# Side-chain changes at a nanobody interface with an XRE family regulator

The target was a bacterial transcriptional regulator of the XRE family, possibly a single domain of the full protein. Its site comprised the helical residues Leu3, Asp4, Ile7, Leu48, Met51, Glu62, Tyr63, Asp64 and Met66, with Met1, Gly2, Val45, Val46, Pro47 and Glu67 in loops.

Target sequence: MGLDQVIGKNIKAFREHLNYTQQEISDYLGISQPAYVKYEKGETVVPLEAMEKLASLYNVEEYDLMEENDQLFQTSVACAYRKTGNVGDLSQISQFQKIVKNYIQMCDELEK

Starting nanobody: EVQLVESGGGLVQAGGSLRLSCVASGITLSPLAMAWYRQPPGNERDWVATIAPRGTSYADSVKGRFTVSRDNAKNTLYLQMNSLEPEDTATYYCWDYSHDIWGQGTLVTVSS

Computed backbone of the complex, before any changes:
Amino acid sequence: MGLDQVIGKNIKAFREHLNYTQQEISDYLGISQPAYVKYEKGETVVPLEAMEKLASLYNVEEYDLMEENDQLFQTSVACAYRKTGNVGDLSQISQFQKIVKNYIQMCDELEK
Amino acid sequence: EVQLVESGGGLVQAGGSLRLSCVASGITLSPLAMAWYRQPPGNERDWVATIAPRGTSYADSVKGRFTVSRDNAKNTLYLQMNSLEPEDTATYYCWDYSHDIWGQGTLVTVSS
Repeated sequence: MGLDQVIGKNIKAFREHLNYTQQEISDYLGISQPAYVKYEKGETVVPLEAMEKLASLYNVEEYDLMEENDQLFQTSVACAYRKTGNVGDLSQISQFQKIVKNYIQMCDELEK
Repeated sequence: EVQLVESGGGLVQAGGSLRLSCVASGITLSPLAMAWYRQPPGNERDWVATIAPRGTSYADSVKGRFTVSRDNAKNTLYLQMNSLEPEDTATYYCWDYSHDIWGQGTLVTVSS
């Protein structure tokens, strides 16, 4: 499976698990919904900027989204914001997830 | 000047081997993903192999015969092609995910 298909499968799995719509993610990325749908289908390459934003939102590294790993979202879901109420500004949620990810990474570096 | 330059293509008999090189200049090879694609004469560009931090992946048609690797010190991506078949005849391109750039291609012709 080519890289585009792997990324598309992963970003779709995360979006659905967290109960985000394709429109909500496309708004967050600043692109049209049809363009985002092509990412999920593996029809176009997800640009690095979009990949960085999705990794932050889903509380993973970019290279995690490039790996075929059915357990990926199980290991990262605890820190990701779930859609259980008012969705709010996904950019603010993404910034919070980035801060949490950086803190966890710093703790891991210090433990070593 | 930023570019990727493929080399190592040529004419080879079926069952033979070739090693392709892709040298980057003006940039460092993507730490996230590099890939090989090929375009058979008169056909669309097909994915061949991807190398990323967590591993490598291959199209079914080349599994067990092709090996992608990289040498970061030489800023070079490689494709080792063994047990070549006439169906492997194509122009081979390297692709850098982070910079979204392609090489100009190197022609591989496999004769019966």

All structures were predicted, and all binding outcomes were computed from their interfaces rather than measured. Residues are numbered sequentially along each chain, not by an antibody scheme. Mutations were always in the nanobody, and each candidate was compared with the template, the best design up to that point.

## The CDR2 and CDR3 loops

Pro53→Ile/Tyr97→Lys was predicted to be severely damaging. In the starting design, Pro53 of CDR2 lay against target Tyr63. Tyr97 of CDR3 nestled among target Leu3, Val45, Leu48 and Met66 and hydrogen-bonded to the backbone of Val46. The candidate could not be placed reliably on the target. A charged lysine probably suited that nonpolar patch poorly, although the two mutations could not be separated.

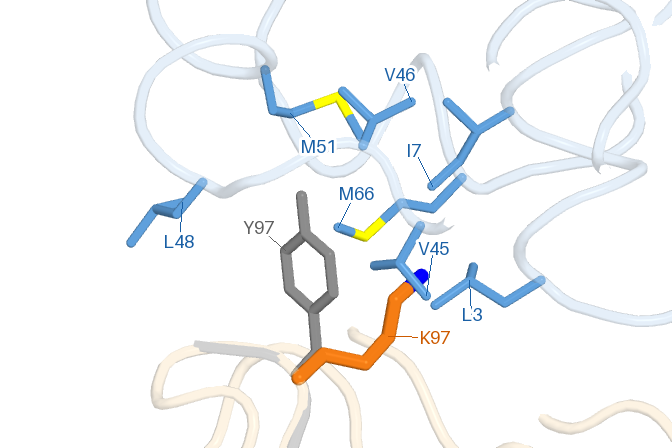
Tyr97→Lys laid onto the template's pose near target Leu3, Val46 and Met66, with the old side chain gray, the new one orange and target residues blue. Each close-up shows one of several predicted models, with close polar atoms joined by dashes; a bond that most other predictions lack is treated as absent in the text.

Thr50→Ile/Ser98→Arg was also predicted to do severe damage. Thr50 of CDR2 had only grazed target Leu3, and Ser98 of CDR3 had only grazed target Leu48. With both enlarged, no dependable binding mode emerged. Crowding at either position was possible, but such light contacts did not explain the loss.

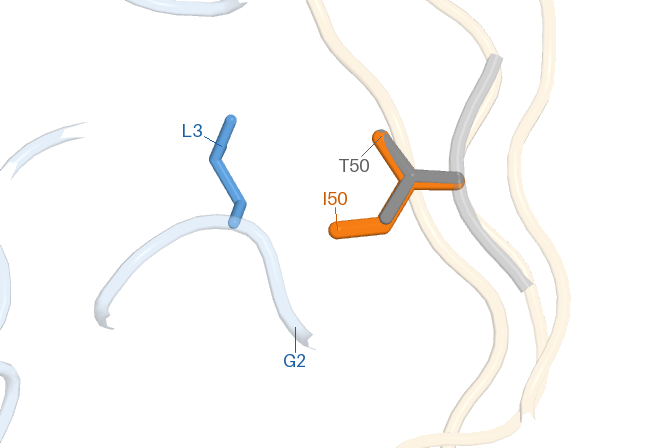
Thr50→Ile laid onto the template's pose beside target Gly2 and Leu3.

Pro53→Val/His99→Tyr was predicted to be advantageous and became the template. Valine retained proline's contact with target Tyr63, a reasonable match between a small nonpolar side chain and an aromatic ring. Neither histidine nor tyrosine at CDR3 position 99 touched the target consistently. The contacts therefore left the gain unexplained, and neither mutation could be credited alone.

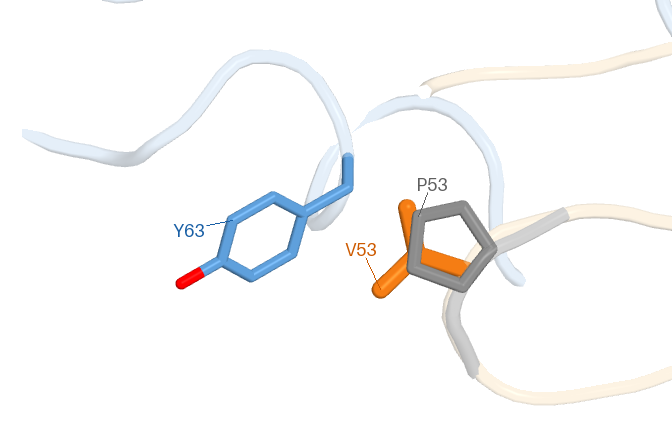
Pro53→Val next to target Tyr63.

For Arg54→Gly/Tyr97→Arg, the prediction was severe damage. Arg54 of CDR2 had rested against target Tyr63 and formed salt bridges with Asp64 and Glu67, which glycine could not do. Arginine at position 97 meanwhile brought charge to a nonpolar patch. Either change might have accounted for the lack of a reliable pose.

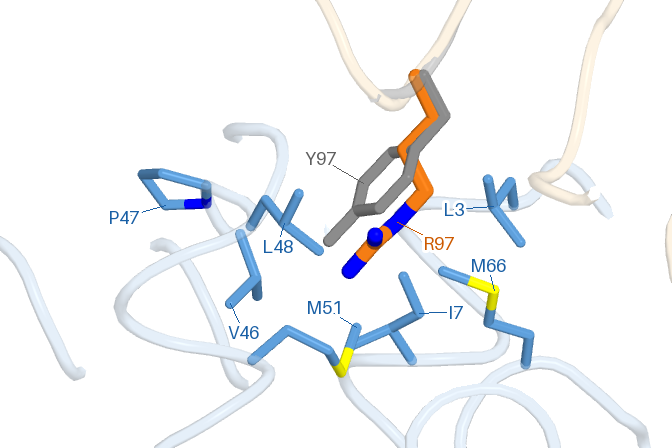
Tyr97→Arg laid onto the template's pose among target Leu3, Val46, Leu48 and Met66.

## Around target Val46, Leu48 and Tyr63

Tyr97→Phe was predicted to be highly damaging. Phenylalanine kept the ring that had lain among target Leu3, Val45, Leu48 and Met66, yet the complex could no longer be modelled with confidence. Since only the hydroxyl had been removed, this group was the likely source of the hydrogen bond to the target's Val46 backbone. Such a bond could fix the ring's orientation in a way that nonpolar contact alone would not.

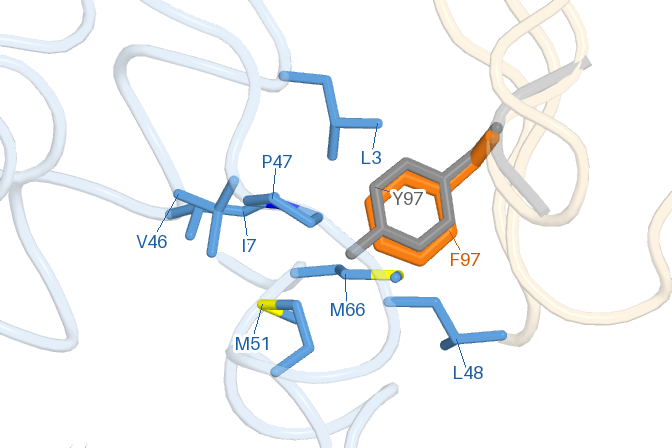
Tyr97→Phe among target Leu3, Val46, Leu48 and Met66.

Severe damage was likewise predicted for Ser98→Gln. Glutamine made fuller contact with target Leu48 than serine had, but Leu32 in the nanobody's CDR1 lost its contact with target Glu62. The longer side chain may have nudged the nanobody out of position, so that closer contact locally came at a cost elsewhere.

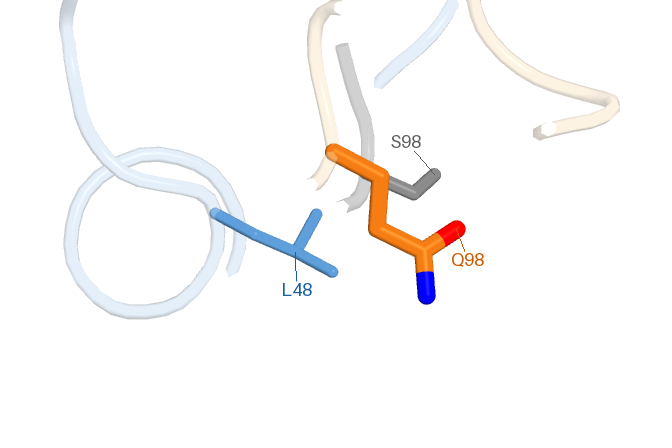
Ser98→Gln beside target Leu48.

Tyr97→Gln was predicted to be strongly damaging and gave no trustworthy pose. Glutamine can donate a hydrogen bond, but it is shorter and more flexible than tyrosine and lacks a ring to cover target Leu3 and Met66. Together with the phenylalanine result, this suggested that the position needed both the ring and a polar tip.

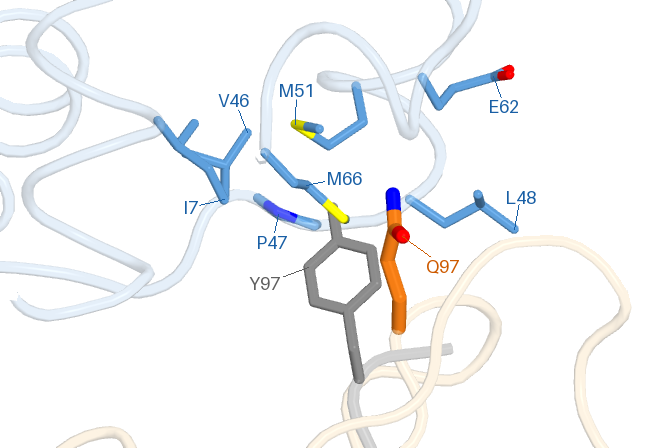
Tyr97→Gln near target Val46, Leu48 and Met66.

Arg54→Phe proved very damaging in the prediction, which found no settled arrangement of the two proteins. A phenyl ring could in principle lie against target Tyr63, but it could not replace the salt bridges to Asp64 and Glu67. Positive charge appeared to matter at this acidic edge of the site.

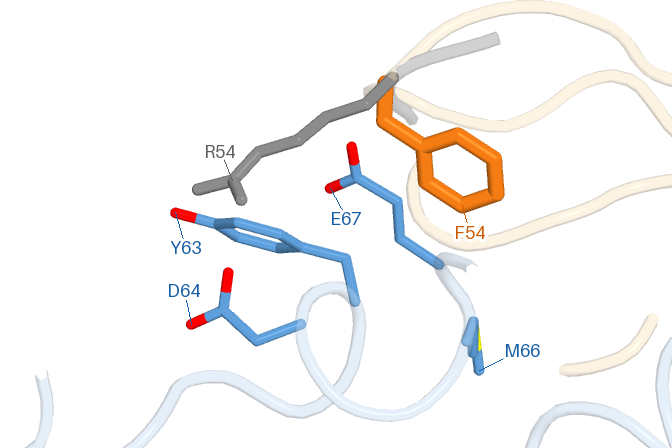
Arg54→Phe near target Tyr63, Asp64 and Glu67.

## Target Leu3 and the stretch from Glu62 to Glu67

Trp95→Tyr was predicted to be severely damaging. The CDR3 tryptophan had covered target Leu3 and Val45, whereas the tyrosine candidate had no reliable placement. A smaller ring with a polar hydroxyl probably filled the space between these aliphatic side chains less well than the broad indole.

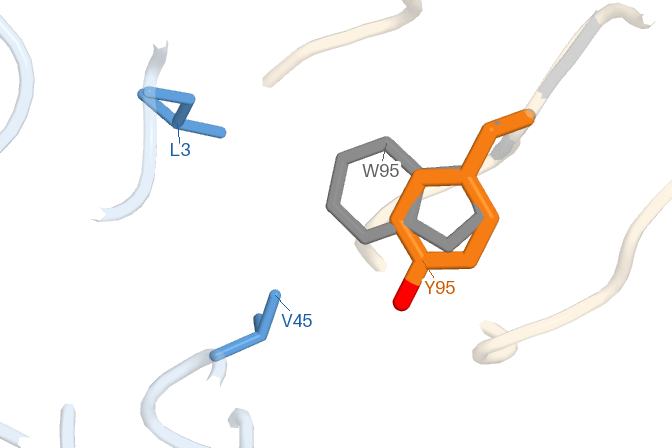
Trp95→Tyr laid onto the template's pose by target Leu3 and Val45.

With Arg54→Trp, the predicted damage was again severe, and the pose was uncertain. Tryptophan offered a large surface and a hydrogen-bond donor, but no charge to pair with target Asp64 and Glu67. Bulk seemed no substitute for arginine's salt bridges.

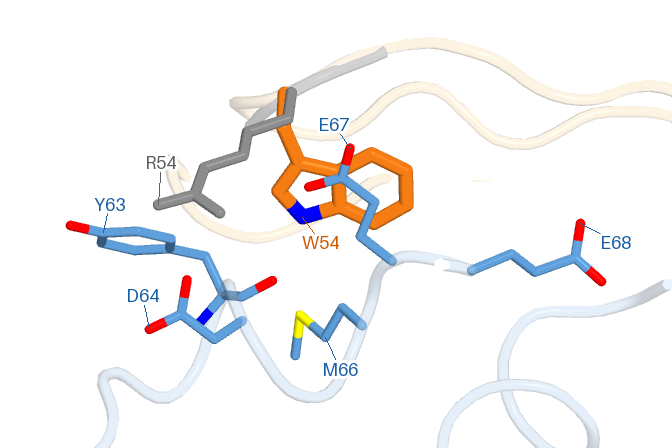
Arg54→Trp laid onto the template's pose near target Tyr63, Asp64 and Glu67.

Leu32→Pro was predicted to be highly damaging. In the template, this CDR1 leucine lay against target Glu62 and Met66, but with proline no convincing complex was obtained. Proline has less reach and restricts the backbone, so it may have both withdrawn nonpolar contact and reshaped the loop.

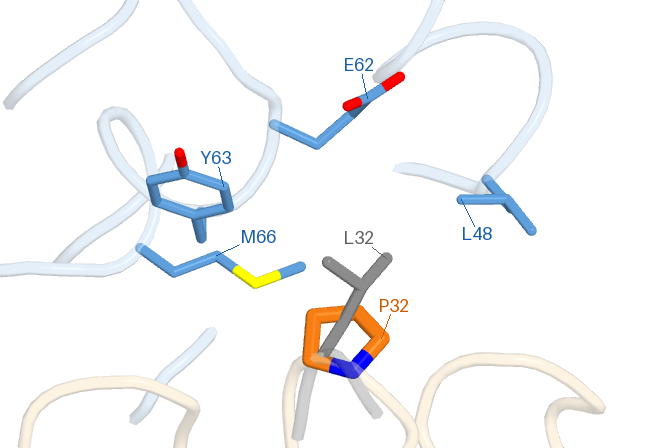
Leu32→Pro laid onto the template's pose near target Glu62, Tyr63 and Met66.

The prediction for Arg54→Tyr was one of severe damage. Tyrosine settled against target Met66 and Glu67, giving up arginine's contact with Tyr63 and its salt bridges, and nanobody Leu32 lost touch with target Glu62. All three aromatic replacements had thus fared badly, consistent with a need for positive charge at position 54.

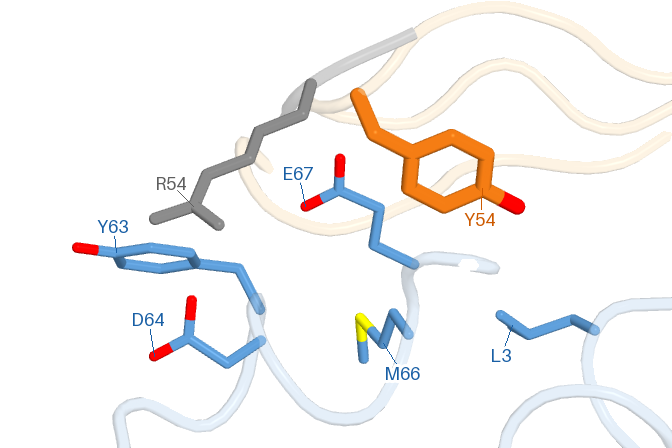
Arg54→Tyr near target Tyr63, Asp64, Met66 and Glu67.

## CDR3 and the loop at target Val45

Asp100→Asn was predicted to be advantageous and was carried into the template. The CDR3 aspartate had made no consistent contact with the target, whereas asparagine lay against target Val45. The two side chains are almost the same size, so the benefit plausibly came from removing the charge. A neutral amide is easier to bring against a nonpolar surface than a strongly hydrated carboxylate.

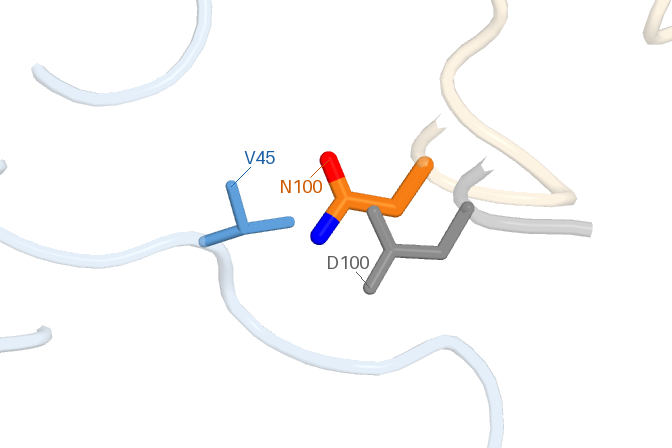
Asp100→Asn beside target Val45.

Tyr97→Leu was predicted to be strongly damaging, leaving the pose unresolved. In the updated template, the tyrosine contacted target Leu3, Val45 and Met66 and still bonded to the Val46 backbone. Leucine matched the nonpolar surroundings but had neither ring nor hydroxyl, which again suggested that hydrophobicity alone was insufficient.

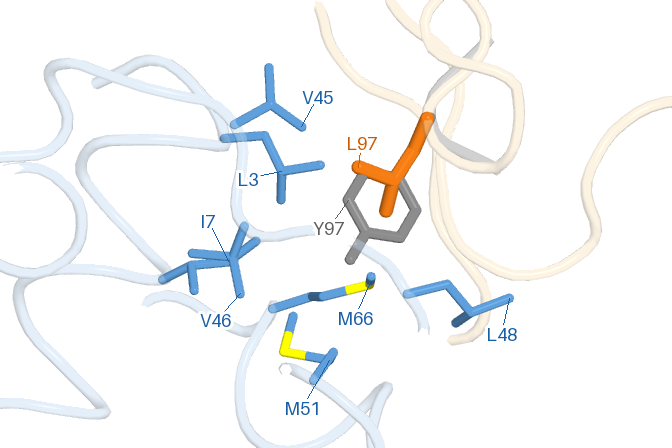
Tyr97→Leu laid onto the template's pose among target Leu3, Val45, Val46 and Met66.

Severe damage was predicted for Thr50→Val/Tyr97→Gly, which could not be positioned with confidence. Valine preserved the shape of the threonine that had brushed target Leu3, while glycine removed the whole tyrosine side chain. The earlier single mutations at position 97 made glycine the likelier cause, but the effect of valine remained unknown.

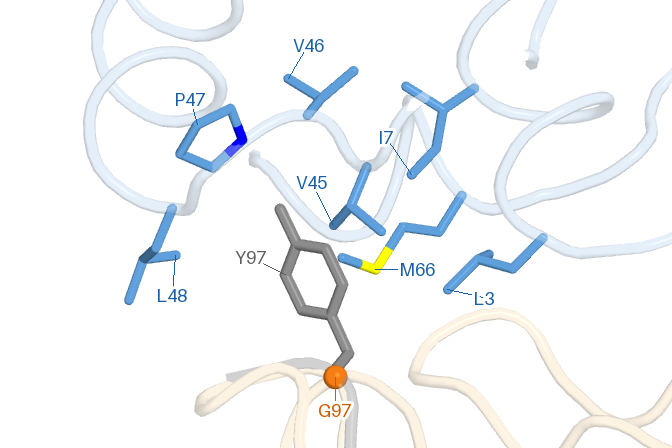
Tyr97→Gly laid onto the template's pose near target Leu3, Val45, Val46 and Met66.

## CDR2 and target Met66 and Glu67

Ala52→Arg was predicted to be advantageous, and the candidate became the template. The CDR2 alanine had no stable contact with the target. Arginine reached along target Met66 and Glu67, hydrogen-bonded to the Met66 backbone and formed a salt bridge with Glu67. Nanobody Arg54 gave up its own bridge to Glu67 but kept the one to Asp64. The gain probably reflected the added contacts and the pairing of each acid with its own arginine.

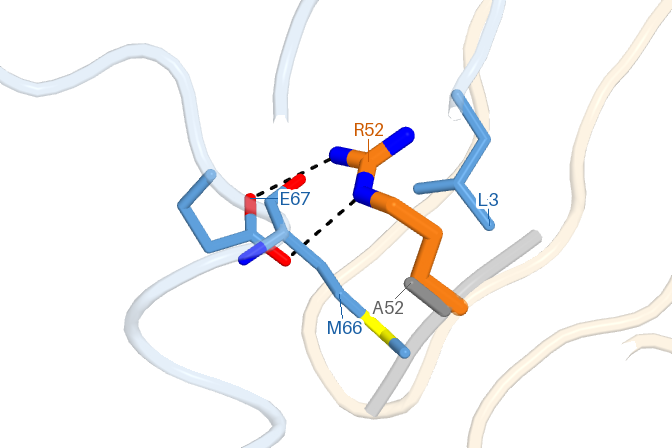
Ala52→Arg beside target Met66 and Glu67.

Arg52→Ile/Arg54→Lys was predicted to be damaging, though not severely. Isoleucine still touched target Met66 and Glu67 but lacked the hydrogen bond and salt bridge. Lysine stayed against target Tyr63 but lost the bridge to Asp64 and the contact with Glu67, and nanobody Leu32 parted from target Glu62. The lost polar interactions were a likely cause, although their shares could not be separated. In this pairing, a positive charge at position 54 did not by itself preserve the salt bridge.

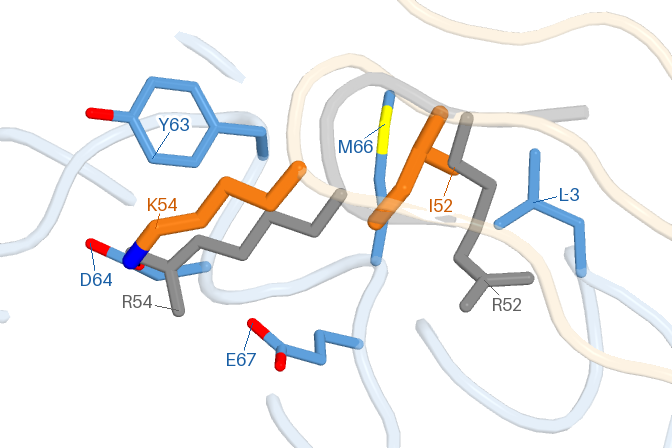
Arg52→Ile/Arg54→Lys near target Tyr63, Asp64, Met66 and Glu67.

## What the target wants from a binder

The best design carried Ala52→Arg/Pro53→Val/His99→Tyr/Asp100→Asn. Its interface was modelled with confidence and was predicted to be far better than that of the starting nanobody.

Best design: EVQLVESGGGLVQAGGSLRLSCVASGITLSPLAMAWYRQPPGNERDWVATIRVRGTSYADSVKGRFTVSRDNAKNTLYLQMNSLEPEDTATYYCWDYSYNIWGQGTLVTVSS

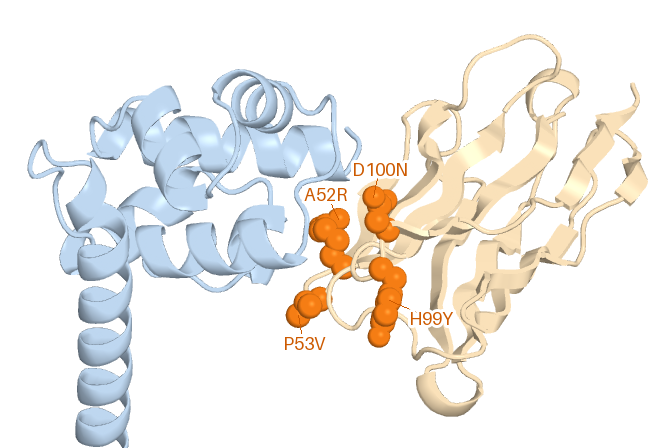
The final complex, with the target pale blue, the nanobody pale orange and the side chains that differ from the start as orange spheres.

On the nonpolar patch around target Leu3, Val45 and Met66, the predictions favored large aromatic side chains in the nanobody. These were tryptophan at position 95 and tyrosine at 97, whose hydroxyl probably anchored it to the target's Val46 backbone. Nearby, they preferred neutral asparagine to aspartate at 100 and small serine to glutamine at 98.

Along the acidic stretch, they favored arginines at nanobody positions 52 and 54, paired with target Glu67 and Asp64 respectively. Leucine at 32 lay against target Glu62, Tyr63 and Met66, and valine at 53 against Tyr63, although valine's benefit was never separated from that of nanobody Tyr99. Framework Trp47 contacted target Met1 and Gly2 but was not varied.

The predictions argued against replacing the nanobody's Tyr97, even with phenylalanine, and against exchanging Trp95 for tyrosine, placing an aromatic ring at 54 or introducing proline at 32. The favored changes left those anchoring residues intact and altered the positions around them.